Antibody variants against an Actinomycetes GNAT family N-acetyltransferase

Target, a GNAT family N-acetyltransferase: MSLPDLPATFRQPEPSDRPWWWRLVDVLGVEVAVSAEYADQRFASQGDAESWVGEVWRELADQGVDSVTLFEHDREVYGPMSLRA

Starting Fv, with heavy (HC) and light (LC) chains each numbered sequentially: VH: QVQLVESGGGVVRPGRSLRLSCAASGFTISSYNMNWVRQAPGKGLEWVAYISGILGFRYYRDSVKGRFTISRDDSKNTLYLQMNSLRTEDTAVYYCARQGIKSYSGRYYFAGMDVWGLGTTVTVSS VL: DIVMTQSPLSLSVTPGEPASISCRSSQSVQDSDGINHLDWYLQKPGHSPQLLIYLGSNRYSGVPDRFSGSGSGTEYTLKISRVEAEDVGVYYCMQNLKTPYTFGQGTKLEIK

Here is the predicted structure of the unmutated complex.
Amino acid sequence: MSLPDLPATFRQPEPSDRPWWWRLVDVLGVEVAVSAEYADQRFASQGDAESWVGEVWRELADQGVDSVTLFEHDREVYGPMSLRA
Amino acid sequence: QVQLVESGGGVVRPGRSLRLSCAASGFTISSYNMNWVRQAPGKGLEWVAYISGILGFRYYRDSVKGRFTISRDDSKNTLYLQMNSLRTEDTAVYYCARQGIKSYSGRYYFAGMDVWGLGTTVTVSS
Amino acid sequence: DIVMTQSPLSLSVTPGEPASISCRSSQSVQDSDGINHLDWYLQKPGHSPQLLIYLGSNRYSGVPDRFSGSGSGTEYTLKISRVEAEDVGVYYCMQNLKTPYTFGQGTKLEIK
Repeated sequence: MSLPDLPATFRQPEPSDRPWWWRLVDVLGVEVAVSAEYADQRFASQGDAESWVGEVWRELADQGVDSVTLFEHDREVYGPMSLRA
Repeated sequence: QVQLVESGGGVVRPGRSLRLSCAASGFTISSYNMNWVRQAPGKGLEWVAYISGILGFRYYRDSVKGRFTISRDDSKNTLYLQMNSLRTEDTAVYYCARQGIKSYSGRYYFAGMDVWGLGTTVTVSS
Repeated sequence: DIVMTQSPLSLSVTPGEPASISCRSSQSVQDSDGINHLDWYLQKPGHSPQLLIYLGSNRYSGVPDRFSGSGSGTEYTLKISRVEAEDVGVYYCMQNLKTPYTFGQGTKLEIK
């Protein structure tokens, strides 16, 4: 029994699928490159994603993020939501 | 003592509006996700909407989107549900409920609705 | 929407005997880290709902240890090891993996 061939553009699957993530944009609607600590965050559940952004929104705002949009895979769930208090 | 008290229910004709209030005491409302859950006479529980803690993200069941608005006033520690264009199928007892949060290893999980009000009754009839 | 289906819808139990209530979801309510986003609630006659079990198996503060929750993925069970008169009411499961949050239809528990 042999393993199936990987597609030419296929990358190794991650150990777990974390479909929830935030698009982070500035005041002009351009995606912001945040520091590594906050970059490319993925979440297992909607509640995790919402709790994380609620905890770190000031740090994101300090790095130029103006608004956030919640996604499940490619589906836009909610947003954009302004981080300005 | 942690408490939620709903008010603002009543009897109205279809197409009219009502605003429900939920006064919280013993905790800060903006620190928690807050929900409205309803129960039609003789029926089961139905989630209506929630507003998230710090940032106030709002989510609704499809049957109320565009008609209902969840909101809160942090200075009054009070949750609201503005119900416009009411229909007979909106007839129910409306509960507000606080959703708990647990933190494990730097992760956050919703821990269920741990505090409920006594409910306020909305009747929509001709 | 994730549909939650409870069975049975009604139960009549002799005091001191066990009871078991099933909840099945139309899609997994277990997240990719293995956390089960499934709560159980009891609504006693004339009262608001109260939380019994959260995240699949965790008893809420003050809930007697005769109540236990188990399951994973799409199948969850609430067990009462020895039913007491105060356990009468309607039991609901609910998923909070993602909005819209959805309840099961409820299971009415009565004393025989």

Every structure and binding outcome here is computed, and none is measured.

Step 1 is HC Y108H + LC S32G, in CDR-H3 and CDR-L1. The starting antibody cannot be placed reliably on the target, so the old contacts are unknown. Would this variant be expected to bind better or worse?

Prediction: Better, and it becomes the parent sequence, on which further substitutions are made. HC H108 forms a backbone hydrogen bond with target D48 and rests against S51, while LC G32 only grazes target D17 and A44. Neither substitution can be credited alone.

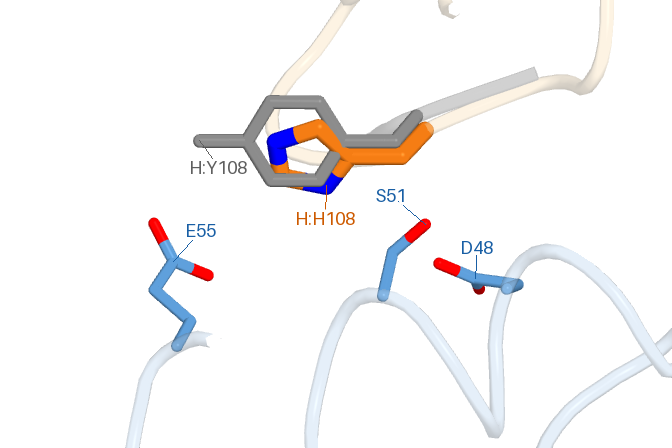
HC Y108H, with the old binder laid onto the new pose, shows the old side chain in gray, the new in orange and target D48, S51 and E55 in blue. The close-ups each come from a single predicted structure, whose polar contacts are dashed; the description keeps to bonds found in a majority of the models.

Step 2, HC R107L, replaces a CDR-H3 arginine lying near another positive charge, target R18. Is the variant predicted to bind worse?

Prediction: Yes, worse, so the arginine stays. HC L107 scarcely reaches target D48, and HC Y50, R58 and Y104 lose contacts with target E50, Y78 and L3, respectively. These losses may outweigh any relief from repulsion.

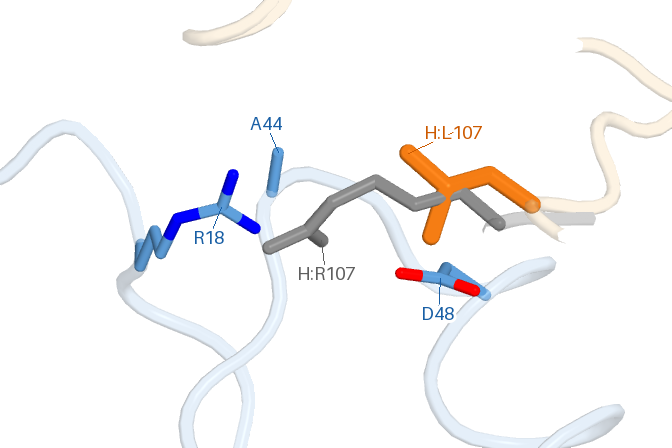
HC R107L is shown with target R18, A44 and D48.

Step 3 is LC D31S + D33N. Both CDR-L1 aspartates lie against target A44, and LC D33 forms a salt bridge with target R18. After this change, is modelled binding tighter or weaker?

Prediction: Weaker, it seems, and the pair is dropped. Both new residues still touch target A44, but the bridge is gone, as is the hydrogen bond from HC H108 to target D48. Losing the charge pair is a plausible cause, though the substitutions are not tested separately.

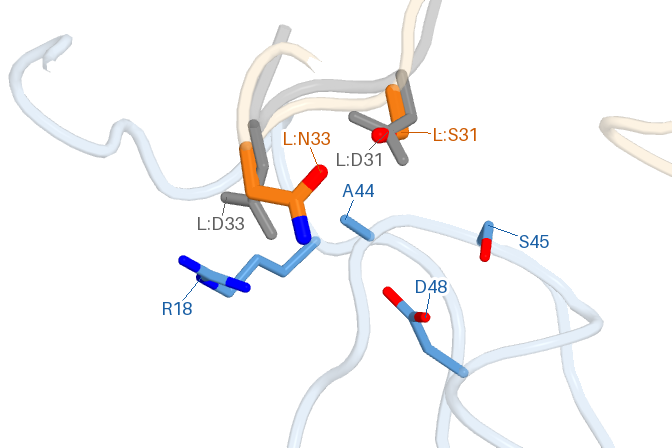
LC D31S + D33N is shown with target R18, A44, S45 and D48.

Step 4, HC G53R, changes a CDR-H2 glycine that has no lasting contact with the target. Would predicted binding be better or worse than for the parent sequence?

Prediction: Better, and the substitution is kept. HC R53 forms a salt bridge with E55 on a target helix. HC H108 gains a hydrogen bond to target D48, while HC Y50 stops packing against target E50. The long, positive side chain probably helps by reaching an acid that glycine cannot.

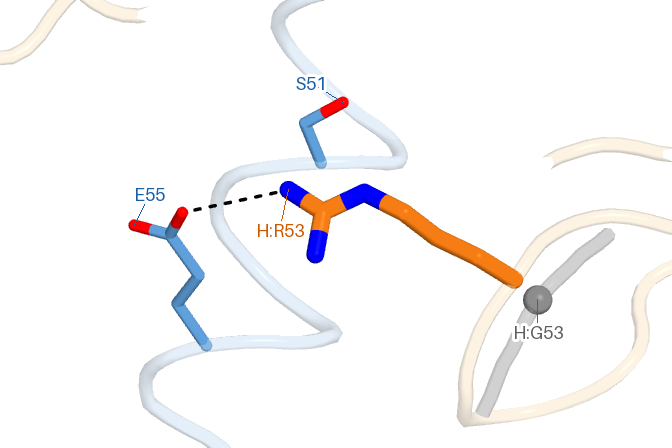
HC G53R is shown with target S51 and E55.

Step 5 is HC F57M, in CDR-H2, where the phenylalanine nestles among target W22, E50, V53, Y78 and M81. Is this variant expected to bind worse?

Prediction: No, better, and it is carried forward. Methionine keeps all those neighbors except target V53, and HC K102 leaves target M1. A flexible hydrophobic chain may fit this largely nonpolar patch more easily than a rigid ring, but the contacts alone do not explain the gain.

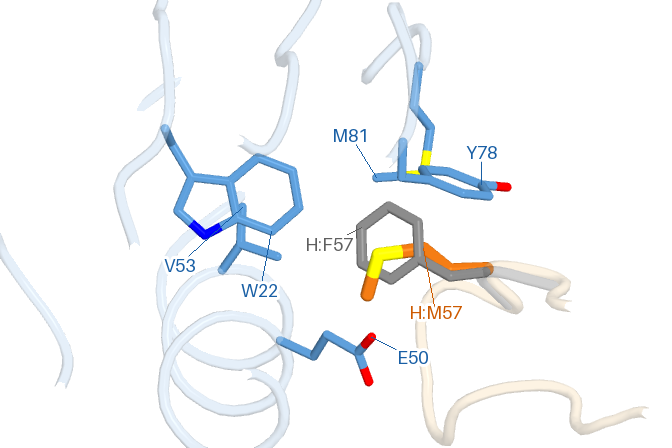
HC F57M is shown among target W22, E50, V53, Y78 and M81.

Step 6 is HC F110P + LC H37Y. The CDR-H3 phenylalanine sits against target G47, and the CDR-L1 histidine just brushes target S45. Afterward, does the modelled antibody bind more or less tightly?

Prediction: Far less tightly, it seems, so the parent sequence stands. The variant has no dependable placement on the target, leaving no contacts to interpret, and this step cannot show which substitution is responsible.

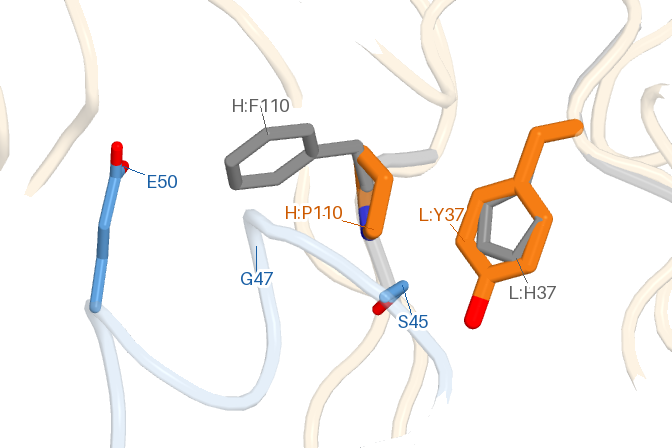
HC F110P + LC H37Y is laid onto the earlier design's pose beside target S45, G47 and E50.

Step 7 is HC Y109L + F110P, both in CDR-H3. The tyrosine makes no consistent contact, and the phenylalanine touches target G47. Would this pair be predicted to bind better or worse than the parent sequence?

Prediction: Better, and both are kept. HC L109 packs against target D48, and HC P110 against target G47. HC R53 now leans on target E55, and the backbone hydrogen bond of HC H108 moves from target D48 to S51. The loop may sit better along the helix, despite losing some packing at target S51 and despite LC D33 nearing the like-charged target D48. Proline is evidently tolerated in this combination.

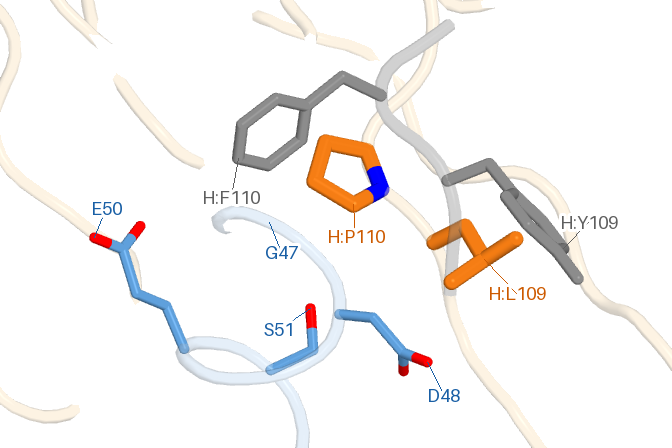
HC Y109L + F110P is shown with target G47, D48, E50 and S51.

Step 8 is HC L55F + LC D33L. The CDR-H2 leucine contacts target V53, G54, W57 and L83. The aspartate pairs with target R18, touches A44 and lies near D48. Is predicted binding going to be worse?

Prediction: Yes, far worse, and neither is kept. HC F55 touches target W57, M81 and L83 but leaves V53 and G54. LC L33 retains target A44 without the salt bridge. The bulkier ring, the missing charge or both could be responsible.

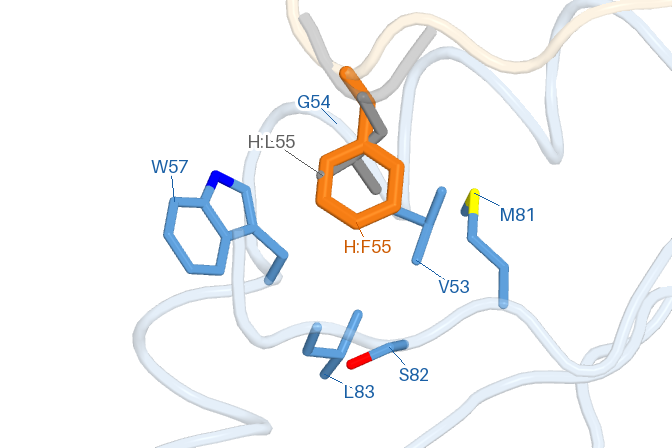
HC L55F is shown with target V53, G54, W57, M81 and L83.

Step 9 is LC H37Y alone, at a histidine that now rests against target S45. After this substitution, is computed binding stronger or weaker?

Prediction: Much weaker, it seems, so histidine stays. Tyrosine keeps the packing and adds a hydrogen bond to target S45, yet HC R53 loses its hold on target E55, and HC H108 its backbone bond to target S51. The larger ring may nudge the heavy chain off the helix, which could also account for step 6.

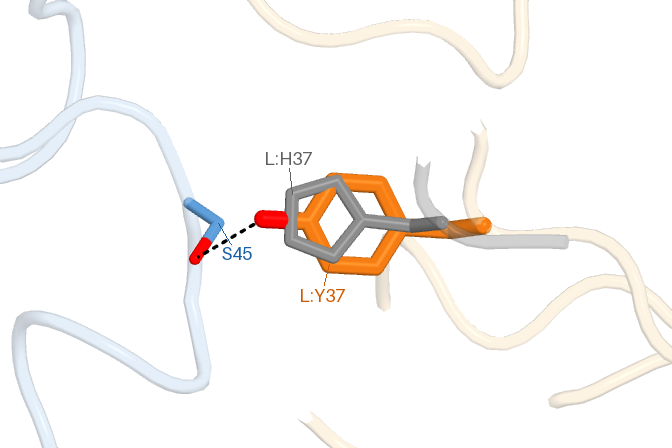
LC H37Y is shown beside target S45.

Step 10 is HC I54V + P110Y. The CDR-H2 isoleucine covers target G54, and the proline covers target G47. Would the variant be expected to bind better or worse than the parent sequence?

Prediction: Worse, and it is set aside. Both contacts survive, and HC Y110 adds packing and a hydrogen bond with target E50. However, the bridge from HC R53 to target E55 breaks, and LC D31 approaches the like-charged target D48. These changes may cost more than the new bond returns.

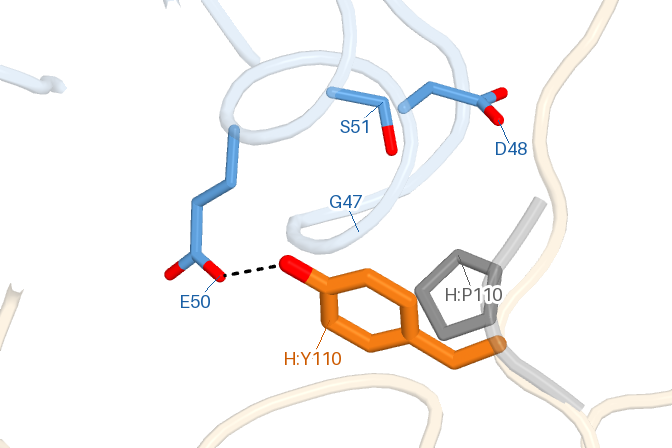
HC P110Y is shown with target G47, D48, E50 and S51.

Step 11, HC R53G, removes the arginine that packs and pairs with target E55. Is the variant predicted to bind worse?

Prediction: Yes, far worse, so arginine remains. Glycine makes no persistent contact, and no other contact changes. Together with step 4, this points to the interaction with target E55 as a major support of the modelled interface.

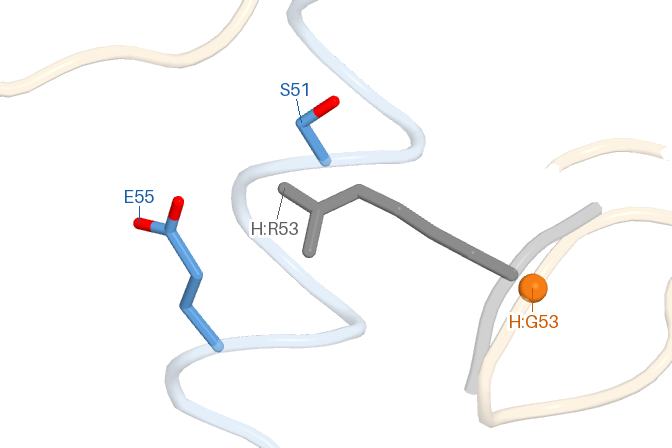
HC R53G is shown with target S51 and E55.

Step 12 is HC R53G + LC G32S. The arginine bridges to target E55, while the light-chain glycine skims target D17 and A44. After both substitutions, is modelled binding tighter or looser?

Prediction: Far looser, it seems, and the parent sequence is unchanged. The antibody shifts, HC G53 holds no steady contact, and HC I54 leaves target G54. LC S32 makes a backbone hydrogen bond with target E37 and a hydrogen bond with Y38, which apparently cannot replace the bridge.

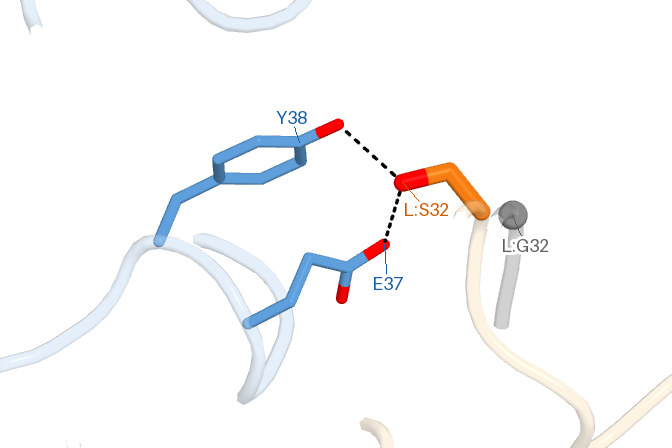
LC G32S is shown near target E37 and Y38, with the old binder laid onto the new pose.

Step 13, HC R53H, puts histidine in place of the same partner of target E55. Would predicted binding be better or worse than for the parent sequence?

Prediction: Far worse, and it is not kept. HC H53 finds no stable contact, and HC H108 loses a hydrogen bond to target E55. Histidine is shorter than arginine and mostly uncharged at neutral pH, so it probably lacks both the reach and the charge for this site.

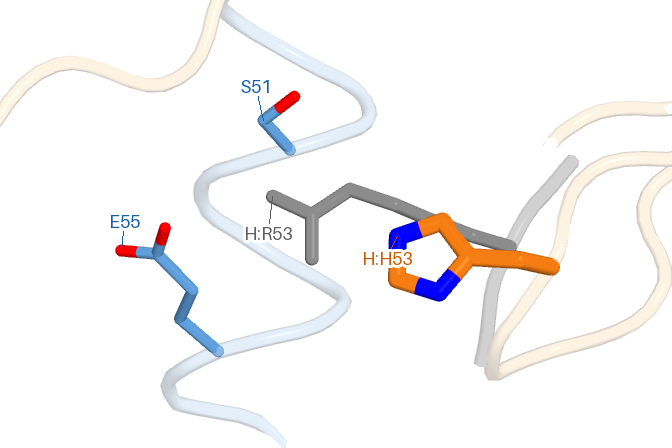
HC R53H is shown with target S51 and E55.

Step 14 is HC L109K + LC H37Y. The leucine lies against target D48, and the histidine against target S45. Is this variant expected to bind worse?

Prediction: Yes, far worse, and both are dropped. HC K109 forms a salt bridge with target D48, but HC R107 loses its own bridge to that residue. LC Y37 hydrogen-bonds to target S45, while LC D33 leaves target A44. The tyrosine is very damaging by itself, so the lysine's effect is uncertain.

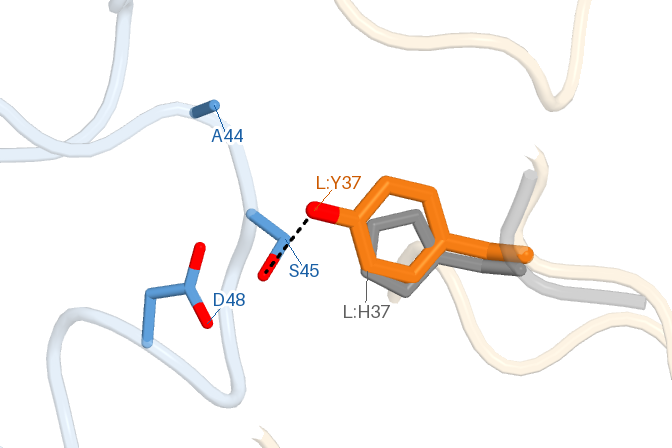
LC H37Y is shown with target A44, S45 and D48.

Step 15 is HC R58G + L109Q. The CDR-H2 arginine has a backbone hydrogen bond with target Y78, and the leucine packs against target D48. Afterward, does the modelled antibody bind more or less strongly?

Prediction: Much less strongly, it seems, so the parent sequence stays. HC G58 hardly meets target Y78, and HC Q109 only grazes target S45 and D48. Glycine may loosen the backbone and glutamine may pack less well, but their shares cannot be separated.

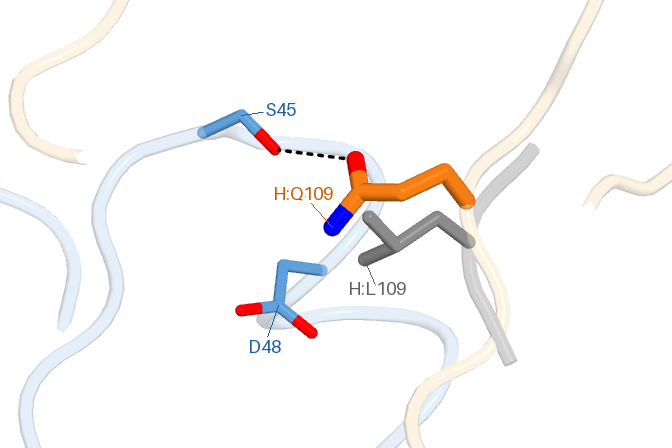
HC L109Q is shown with target S45 and D48.

Step 16, HC L55I, changes the leucine that touches target V53, G54, W57 and L83. Would the variant be predicted to bind better or worse than the parent sequence?

Prediction: Neither; about the same, and leucine is retained. Isoleucine contacts target W57 and M81. A hydrophobic side chain of the same size can apparently settle differently on this patch at little cost.

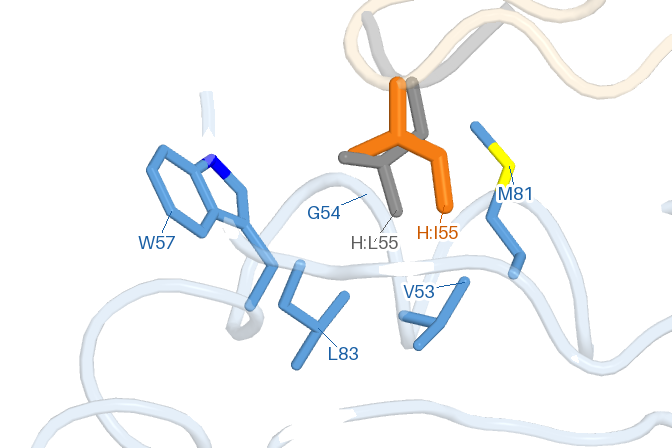
HC L55I is shown with target V53, G54, W57, M81 and L83.

Step 17, HC L55D, replaces that leucine beside target V53, G54, W57 and L83 with aspartate. Is computed binding going to be worse?

Prediction: Yes, far worse, and the variant is discarded. No trustworthy binding arrangement emerges. A likely reason is the cost of stripping water from a charged group to bury it against a nonpolar surface.

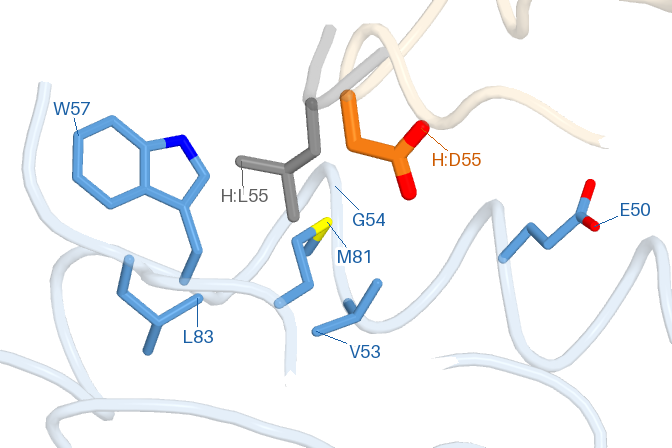
HC L55D is shown with target E50, V53, G54, W57, M81 and L83.

Step 18, HC G56L, changes a CDR-H2 glycine in light contact with target Y78 and M81. After this substitution, is predicted binding tighter or weaker?

Prediction: Weaker, it seems, so glycine stays. Leucine only brushes target Y78. HC L55 trades target G54 for M81, and target E55 loses its packing with HC R53 and its hydrogen bond with HC H108. Glycine may permit a loop shape that leucine disturbs.

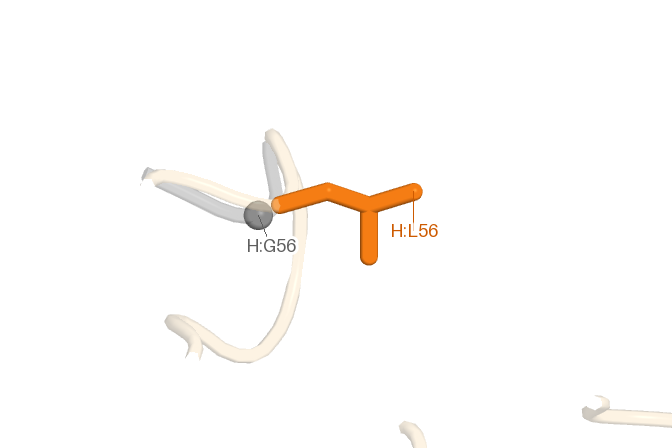
HC G56L is shown with no target residue near enough to draw.

The best design overall is the parent sequence from step 7, carrying HC G53R + F57M + Y108H + Y109L + F110P and LC S32G. It is predicted to bind far better than the start, with a confidently modelled interface.

Its sequence: VH: QVQLVESGGGVVRPGRSLRLSCAASGFTISSYNMNWVRQAPGKGLEWVAYISRILGMRYYRDSVKGRFTISRDDSKNTLYLQMNSLRTEDTAVYYCARQGIKSYSGRHLPAGMDVWGLGTTVTVSS VL: DIVMTQSPLSLSVTPGEPASISCRSSQSVQDGDGINHLDWYLQKPGHSPQLLIYLGSNRYSGVPDRFSGSGSGTEYTLKISRVEAEDVGVYYCMQNLKTPYTFGQGTKLEIK

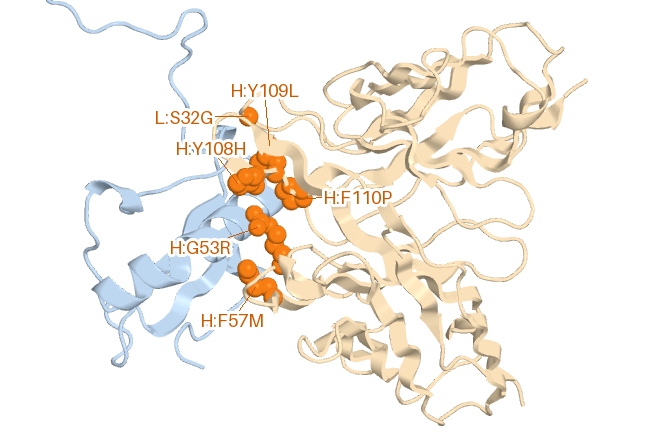
The whole final complex shows the target in pale blue, the antibody in pale orange and the side chains that differ from the start as orange spheres.

What does this target want from a binder? In CDR-H2, the predictions favor arginine at HC 53 to reach target E55, leucine or isoleucine at HC 55 beside target W57, and methionine over phenylalanine at HC 57, among target W22, Y78 and M81. HC 56 does better as glycine than as leucine. In the best model, HC Y50 and Y59 also hydrogen-bond to target E50, and HC R58 has a backbone bond with target Y78.

In CDR-H3, they favor HC R107, which meets target F43 and D48, followed by HC H108, L109 and P110 along the target helix, although those three are supported only in combinations. On the light chain, they favor keeping LC H37 against target S45 and, less certainly, an acid at LC 33 facing target R18. LC L97, K98 and T99, which are never varied, gather around target Q46, with the lysine also bridging to target E72.

The predictions disfavor glycine or histidine at HC 53, aspartate at HC 55, leucine at HC 107 and tyrosine at LC 37. They also caution against judging a substitution by a new hydrogen bond: every variant that gains one while losing the bridge to target E55 is predicted to bind worse.